Student: The target is a DUF1493 family protein, or possibly one domain of it.

Target sequence: MSRISLATATPTTSLALVKFLHQRLGLSLSAAQGYLRRGAEGFFYSAKLFHNDHVQREQELRDILAFFNSAQVPLLIVETDPDEEWNGVAPEPLQDCTMPQEHLFNLLQAHEEGYQ

Starting binder: SEEEEEALATLREYYARLQAGEELSDDEIAKGMEAIRAIYKSYFDPSRNPISPGDLFFLRDIRVKMTKLYRKLKKRKAA

Structure prediction before any mutation:
Amino acid sequence: MSRISLATATPTTSLALVKFLHQRLGLSLSAAQGYLRRGAEGFFYSAKLFHNDHVQREQELRDILAFFNSAQVPLLIVETDPDEEWNGVAPEPLQDCTMPQEHLFNLLQAHEEGYQ
Amino acid sequence: SEEEEEALATLREYYARLQAGEELSDDEIAKGMEAIRAIYKSYFDPSRNPISPGDLFFLRDIRVKMTKLYRKLKKRKAA
Repeated sequence: MSRISLATATPTTSLALVKFLHQRLGLSLSAAQGYLRRGAEGFFYSAKLFHNDHVQREQELRDILAFFNSAQVPLLIVETDPDEEWNGVAPEPLQDCTMPQEHLFNLLQAHEEGYQ
Repeated sequence: SEEEEEALATLREYYARLQAGEELSDDEIAKGMEAIRAIYKSYFDPSRNPISPGDLFFLRDIRVKMTKLYRKLKKRKAA
């Protein structure tokens, strides 16, 4: 079980991404824009995987990955212990907490029964 | 590889001890972080065969636990 947190790898300005974050994740338009402008410091999504609501969280992650991939906007993907408090700040050492988008995609493609 | 096998053995030992409620020393936390880096470099190489779901779960679970311990260690040394 872990927490997955997402930011854009670099600062980004995109009406399409702002609308997506608003429509899919419920962020206000101004909050979504703020997160995107902060790039790797603007974590706009964080959720515990394989928790009570794992089906919902897995679908959210799939939708985010699909949209950002189609828009060719790289994600910073951070994985931390779910018992740690998440305060929106990248954990240290960052490089030991990240995963490539391909790895997260593969994780979500694997049948979740093997991990629950 | 030999490095990969040694790293896995270390992480399996540490995982079992953590699951039993044991503590790791500061030196063991540092060694676990090195083992994770060795495994990440090798196991997530795109040229390798797909990692089984069980192996991937273990590797991710031990990595998040070790990095948590590392952050606690850094806080102790900063105090």

What is the site like?

Tutor: It combines an acidic stretch of the target, including E79, D81, E84 and D96, with a more hydrophobic patch around L107 and Y115. The binder faces it mainly with its third helix. All structures and outcomes here are computed, not measured. Each variant is compared with the parent, the best design so far.

Student: True or false: R to S at position 60 with T to P at position 67 favors binding.

Tutor: False; predicted binding weakens. Serine loses arginine's salt bridge to target E79, and proline gives up threonine's packing on target C97. Proline may also distort the helix, but this pair cannot separate the causes.

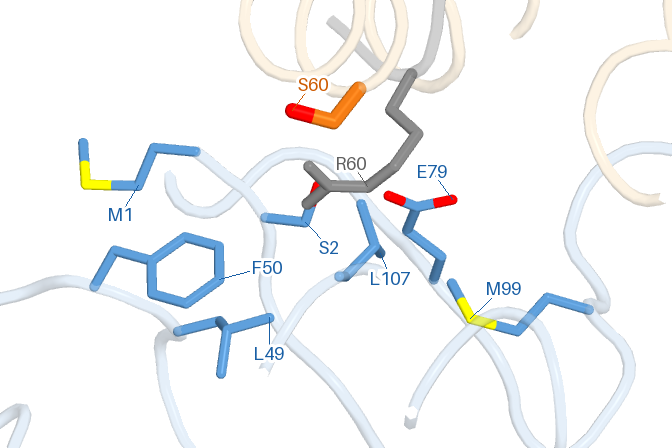
R to S at position 60 near target S2 and E79, with the old side chain gray, the new orange and target residues blue. Each close-up shows one of several predicted models, with close polar atoms joined by dashes; the description keeps to bonds found in a majority of the models.

Student: Which binds more tightly, the parent or a variant with R to Q at positions 60 and 63?

Tutor: The parent, by a large predicted margin, and the variant has no reliable placement. Binder R60 paired with target E79, while R63 hydrogen-bonded to the backbone of target D96 and T98. Shorter, neutral glutamines may not replace both.

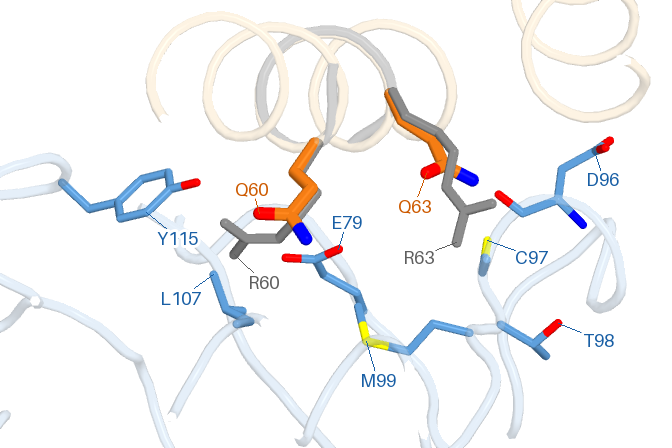
R to Q at positions 60 and 63, overlaid on the parent's pose near target E79, D96 and T98.

Student: Is M to I at position 33 with S to G at position 47 stronger or weaker?

Tutor: Stronger, as modelled, so it becomes the parent. In the second helix, methionine packed against target P93 and D96, whereas isoleucine only grazes D96. Loop position 47 makes no lasting contact either way. Binder K74 gains a salt bridge to target E92, but the mutated residues' contacts don't explain the gain.

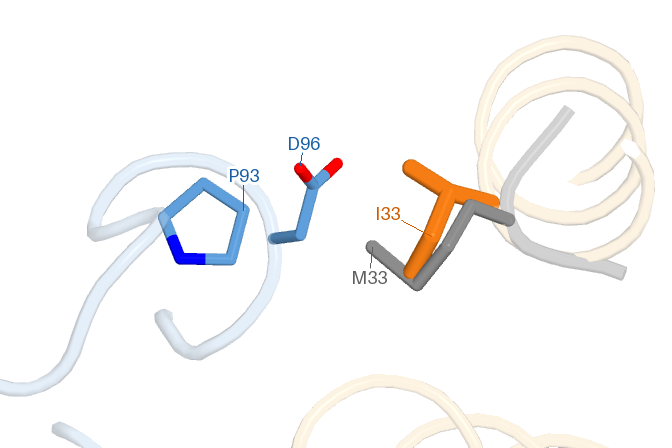
M to I at position 33 beside target P93 and D96.

Student: Does R to A at position 37 with R to E at position 63 weaken binding?

Tutor: Yes, greatly in the prediction, leaving no dependable pose. Both arginines met target D96, R37 through a salt bridge. Removing one positive charge and reversing another probably suits this acidic surface poorly.

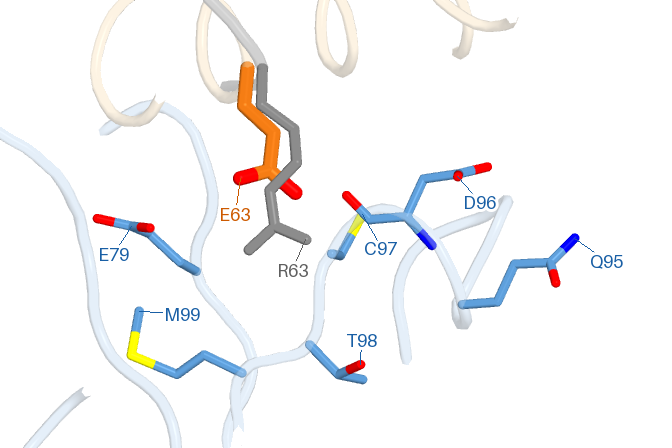
R to E at position 63, overlaid on the parent's pose near target E79 and D96.

Student: What does R to S at position 60 do alone?

Tutor: Improvement, by prediction, and it is carried forward. Serine trades the salt bridge for a hydrogen bond to target E79 and still bonds to S2. Binder F44, P53 and L56 gain packing, perhaps because a smaller residue lets the surfaces settle together. That makes proline the likely problem in the earlier pair.

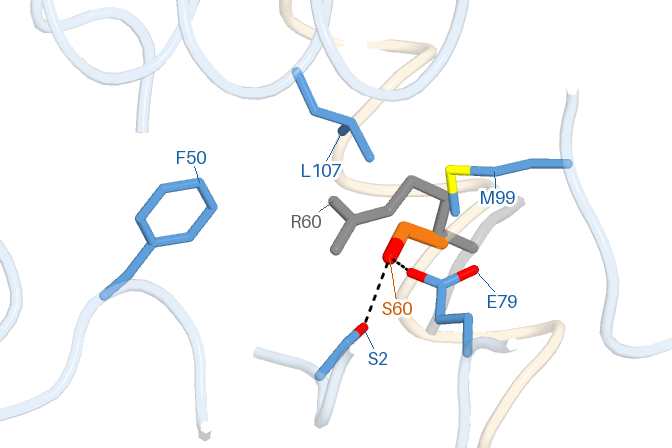
R to S at position 60 near target S2 and E79.

Student: True or false: S to A at position 60 with Y to R at position 70 favors binding.

Tutor: False; computed binding falls sharply. Alanine lacks the hydroxyl that bonded to target S2 and E79. Arginine gains a salt bridge to target D96 but loses tyrosine's packing on E92. Either mutation could be responsible.

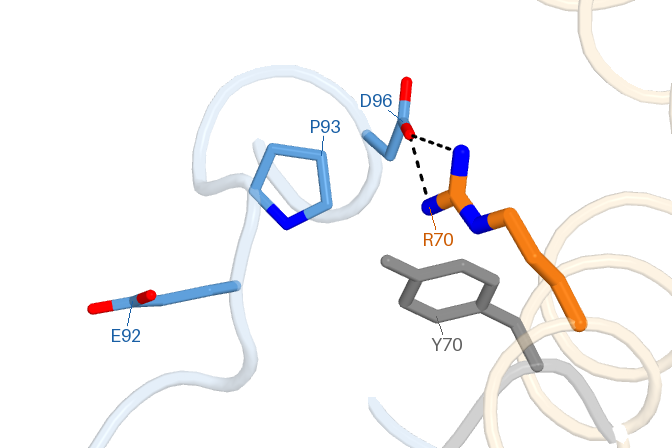
Y to R at position 70 near target E92, P93 and D96.

Student: Which binds more tightly, the parent or F to T at position 57 with V to E at position 64?

Tutor: The parent is predicted far tighter, and the variant finds no convincing pose. Phenylalanine lay against target L107, A110, H111 and Y115, which threonine is probably too small to cover. Glutamate puts negative charge where valine packed on target E79, T80 and D81, inviting repulsion.

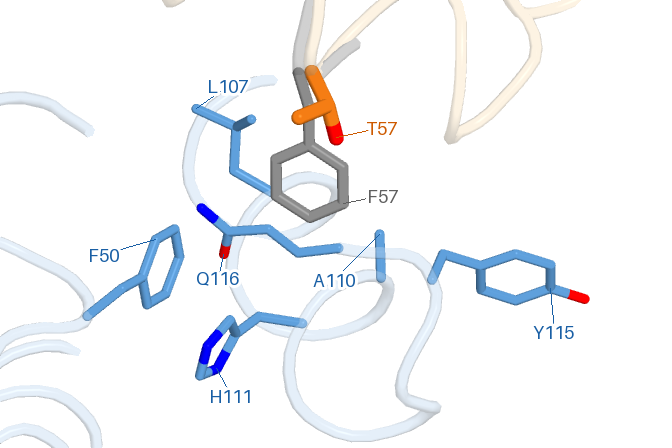
F to T at position 57, overlaid on the parent's pose near target L107, H111 and Y115.

Student: Is S to N at position 60 stronger or weaker?

Tutor: Much weaker, in the model. Asparagine still hydrogen-bonds to target S2 and E79, but binder R37, P53 and T67 lose packing contacts. Its amide may need a geometry that shifts the binder, which serine and flexible arginine could avoid.

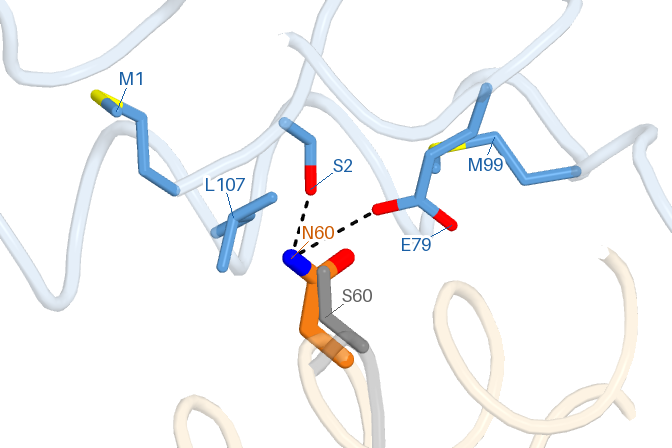
S to N at position 60 near target S2 and E79.

Student: Does S to N at position 60 with D to A at position 61 weaken binding?

Tutor: Yes, the predicted loss is large. Asparagine keeps the same bonding partners, while alanine drops aspartate's hydrogen bond to the backbone of target M1. Asparagine was costly alone, so alanine's share is unclear.

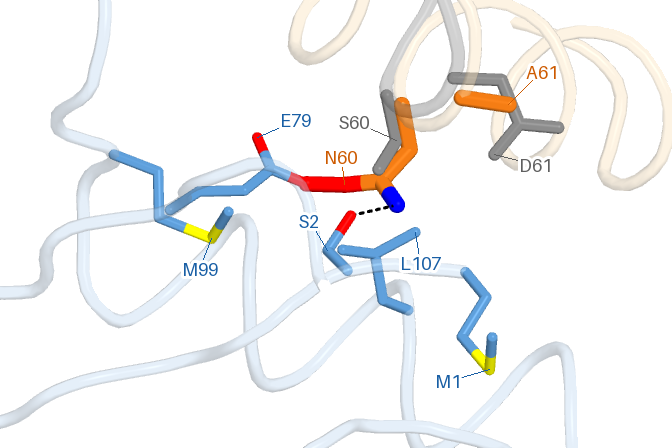
S to N at position 60 and D to A at position 61 near target M1, S2 and E79.

Student: What is the effect of G to S at position 47?

Tutor: None to speak of is predicted, so the parent keeps glycine. Neither residue holds a contact with the target. This reversal suggests that isoleucine at position 33 drove the earlier gain.

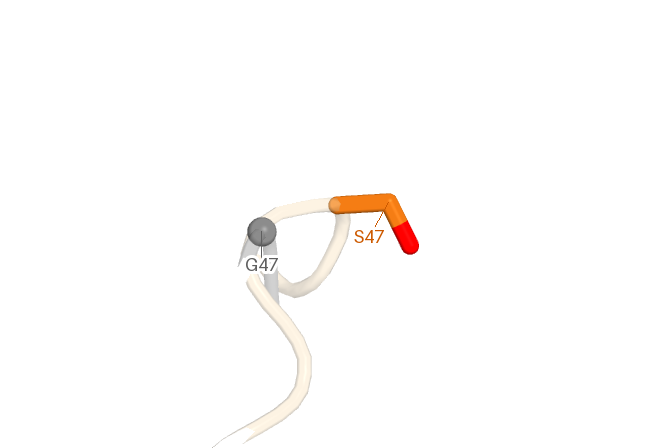
G to S at position 47, with no target residue close enough to draw.

Student: True or false: G to E at position 54 with L to M at position 56 favors binding.

Tutor: True in the prediction, and both join the parent. Flexible methionine keeps leucine's packing on target N106 and L107 and also reaches H103. Glutamate only brushes target Y115, though it may steady the helix better than glycine. Binder Y43 and P53 also gain packing. Neither mutation can take sole credit.

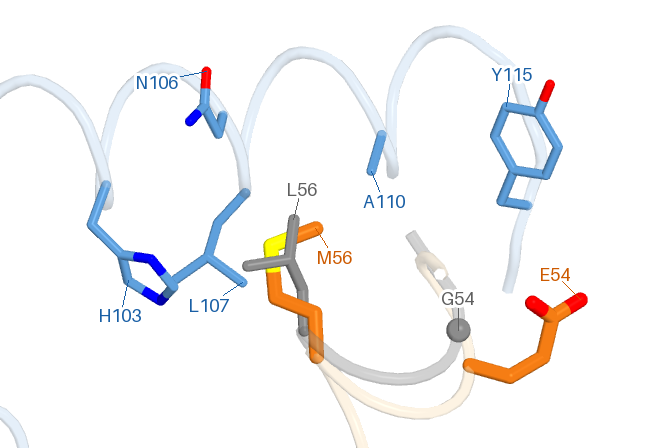
G to E at position 54 and L to M at position 56 near target H103, L107 and Y115.

Student: Which binds more tightly, the parent or Y to W at position 40 with D to G at position 55?

Tutor: The parent, as computed. Neither original residue had a lasting target contact, and tryptophan merely skims target T98. Binder F57 loses packing on target L107 and Y115, possibly because glycine loosens its helix or tryptophan's bulk shifts the fit.

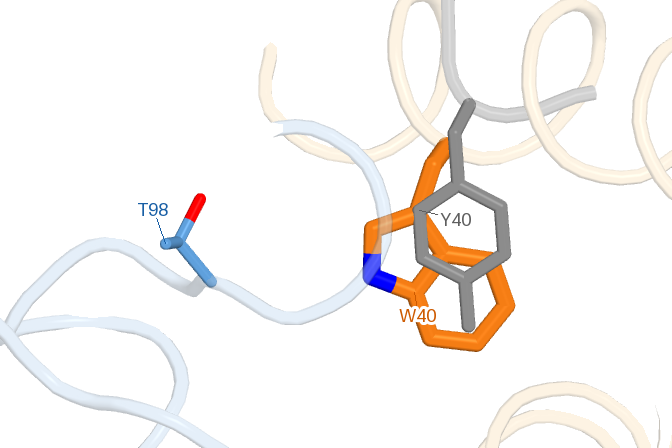
Y to W at position 40 beside target T98.

Student: Is F to S at position 44 stronger or weaker?

Tutor: Far weaker, by prediction. This loop phenylalanine rested on target M99, P100 and H103, and small, polar serine holds none of them. The ring appears to be an anchor.

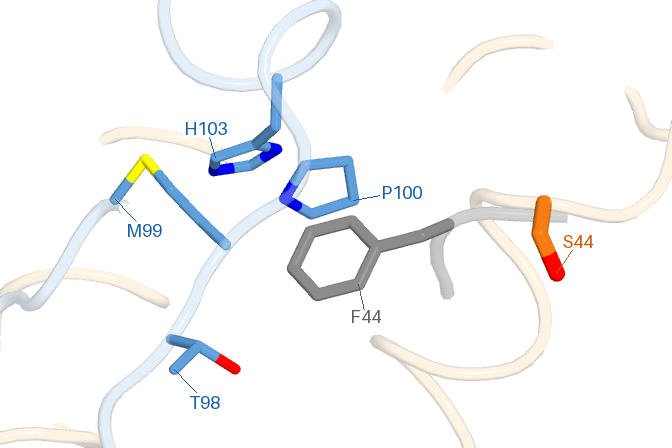
F to S at position 44 near target M99, P100 and H103.

Student: Does F to L at position 44 with R to A at position 48 weaken binding?

Tutor: Yes, modelled binding drops. Of phenylalanine's target partners, leucine retains only P100. Loop position 48 has no stable target contact before or after.

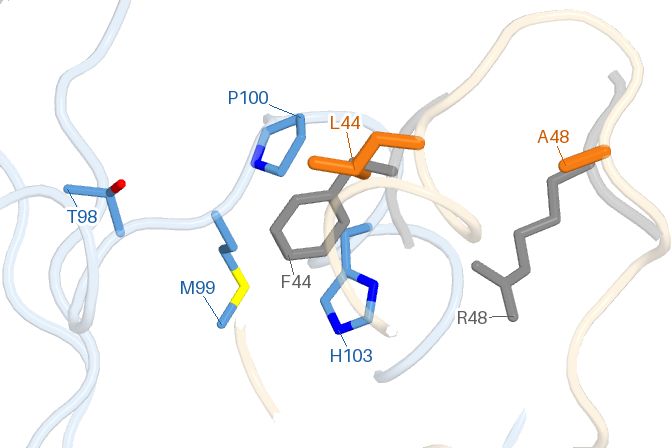
F to L at position 44 and R to A at position 48 near target M99, P100 and H103.

Student: What does F to L at position 44 do alone?

Tutor: Decline is the prediction. Leucine packs on target P100 and H103 but misses M99. It costs less than serine, suggesting that hydrophobicity helps but the broad ring fits better.

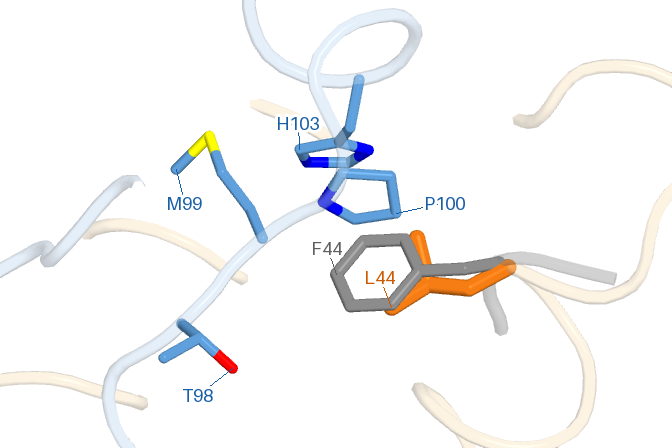
F to L at position 44 near target M99, P100 and H103.

Student: True or false: F to L at position 44 with T to V at position 67 favors binding.

Tutor: False; it is expected to weaken binding. Leucine holds only target P100, while valine keeps threonine's contact with target D96 but loses C97. Leucine alone already lost ground, so valine's effect is uncertain.

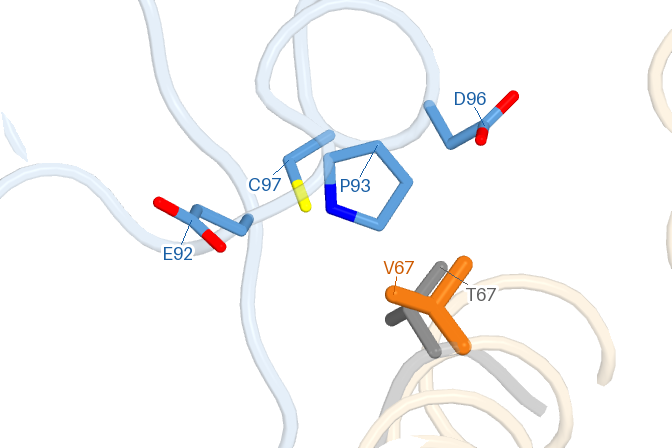
T to V at position 67 near target D96 and C97.

Student: Which design is best overall?

Tutor: The current parent, predicted to bind far better than the start, with a confidently modelled interface. It carries M to I at position 33, S to G at position 47, G to E at position 54, L to M at position 56 and R to S at position 60.

Final sequence: SEEEEEALATLREYYARLQAGEELSDDEIAKGIEAIRAIYKSYFDPGRNPISPEDMFFLSDIRVKMTKLYRKLKKRKAA

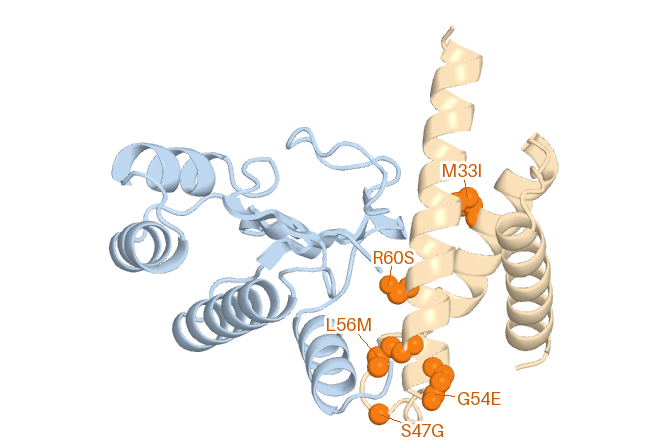
The final complex, with the target pale blue, the binder pale orange and side chains that differ from the start as orange spheres.

Student: What does this target want from a binder?

Tutor: The predictions favor an aromatic ring at binder position 44 against target M99, P100 and H103, and serine at position 60 bonding to target S2 and E79. Single mutations support both.

With less direct evidence, they favor large hydrophobic side chains, binder M56 and F57, around target L107, and compact, uncharged V64 and T67 along the helix. Positive binder residues R37, R63, K68 and R71 pair with target D96, E79, D81 and E84, respectively.

They disfavor shrinking the ring at position 44 or placing asparagine at position 60. Paired mutations also caution against negative charge facing the acidic stretch, and against proline or added glycine within the third helix.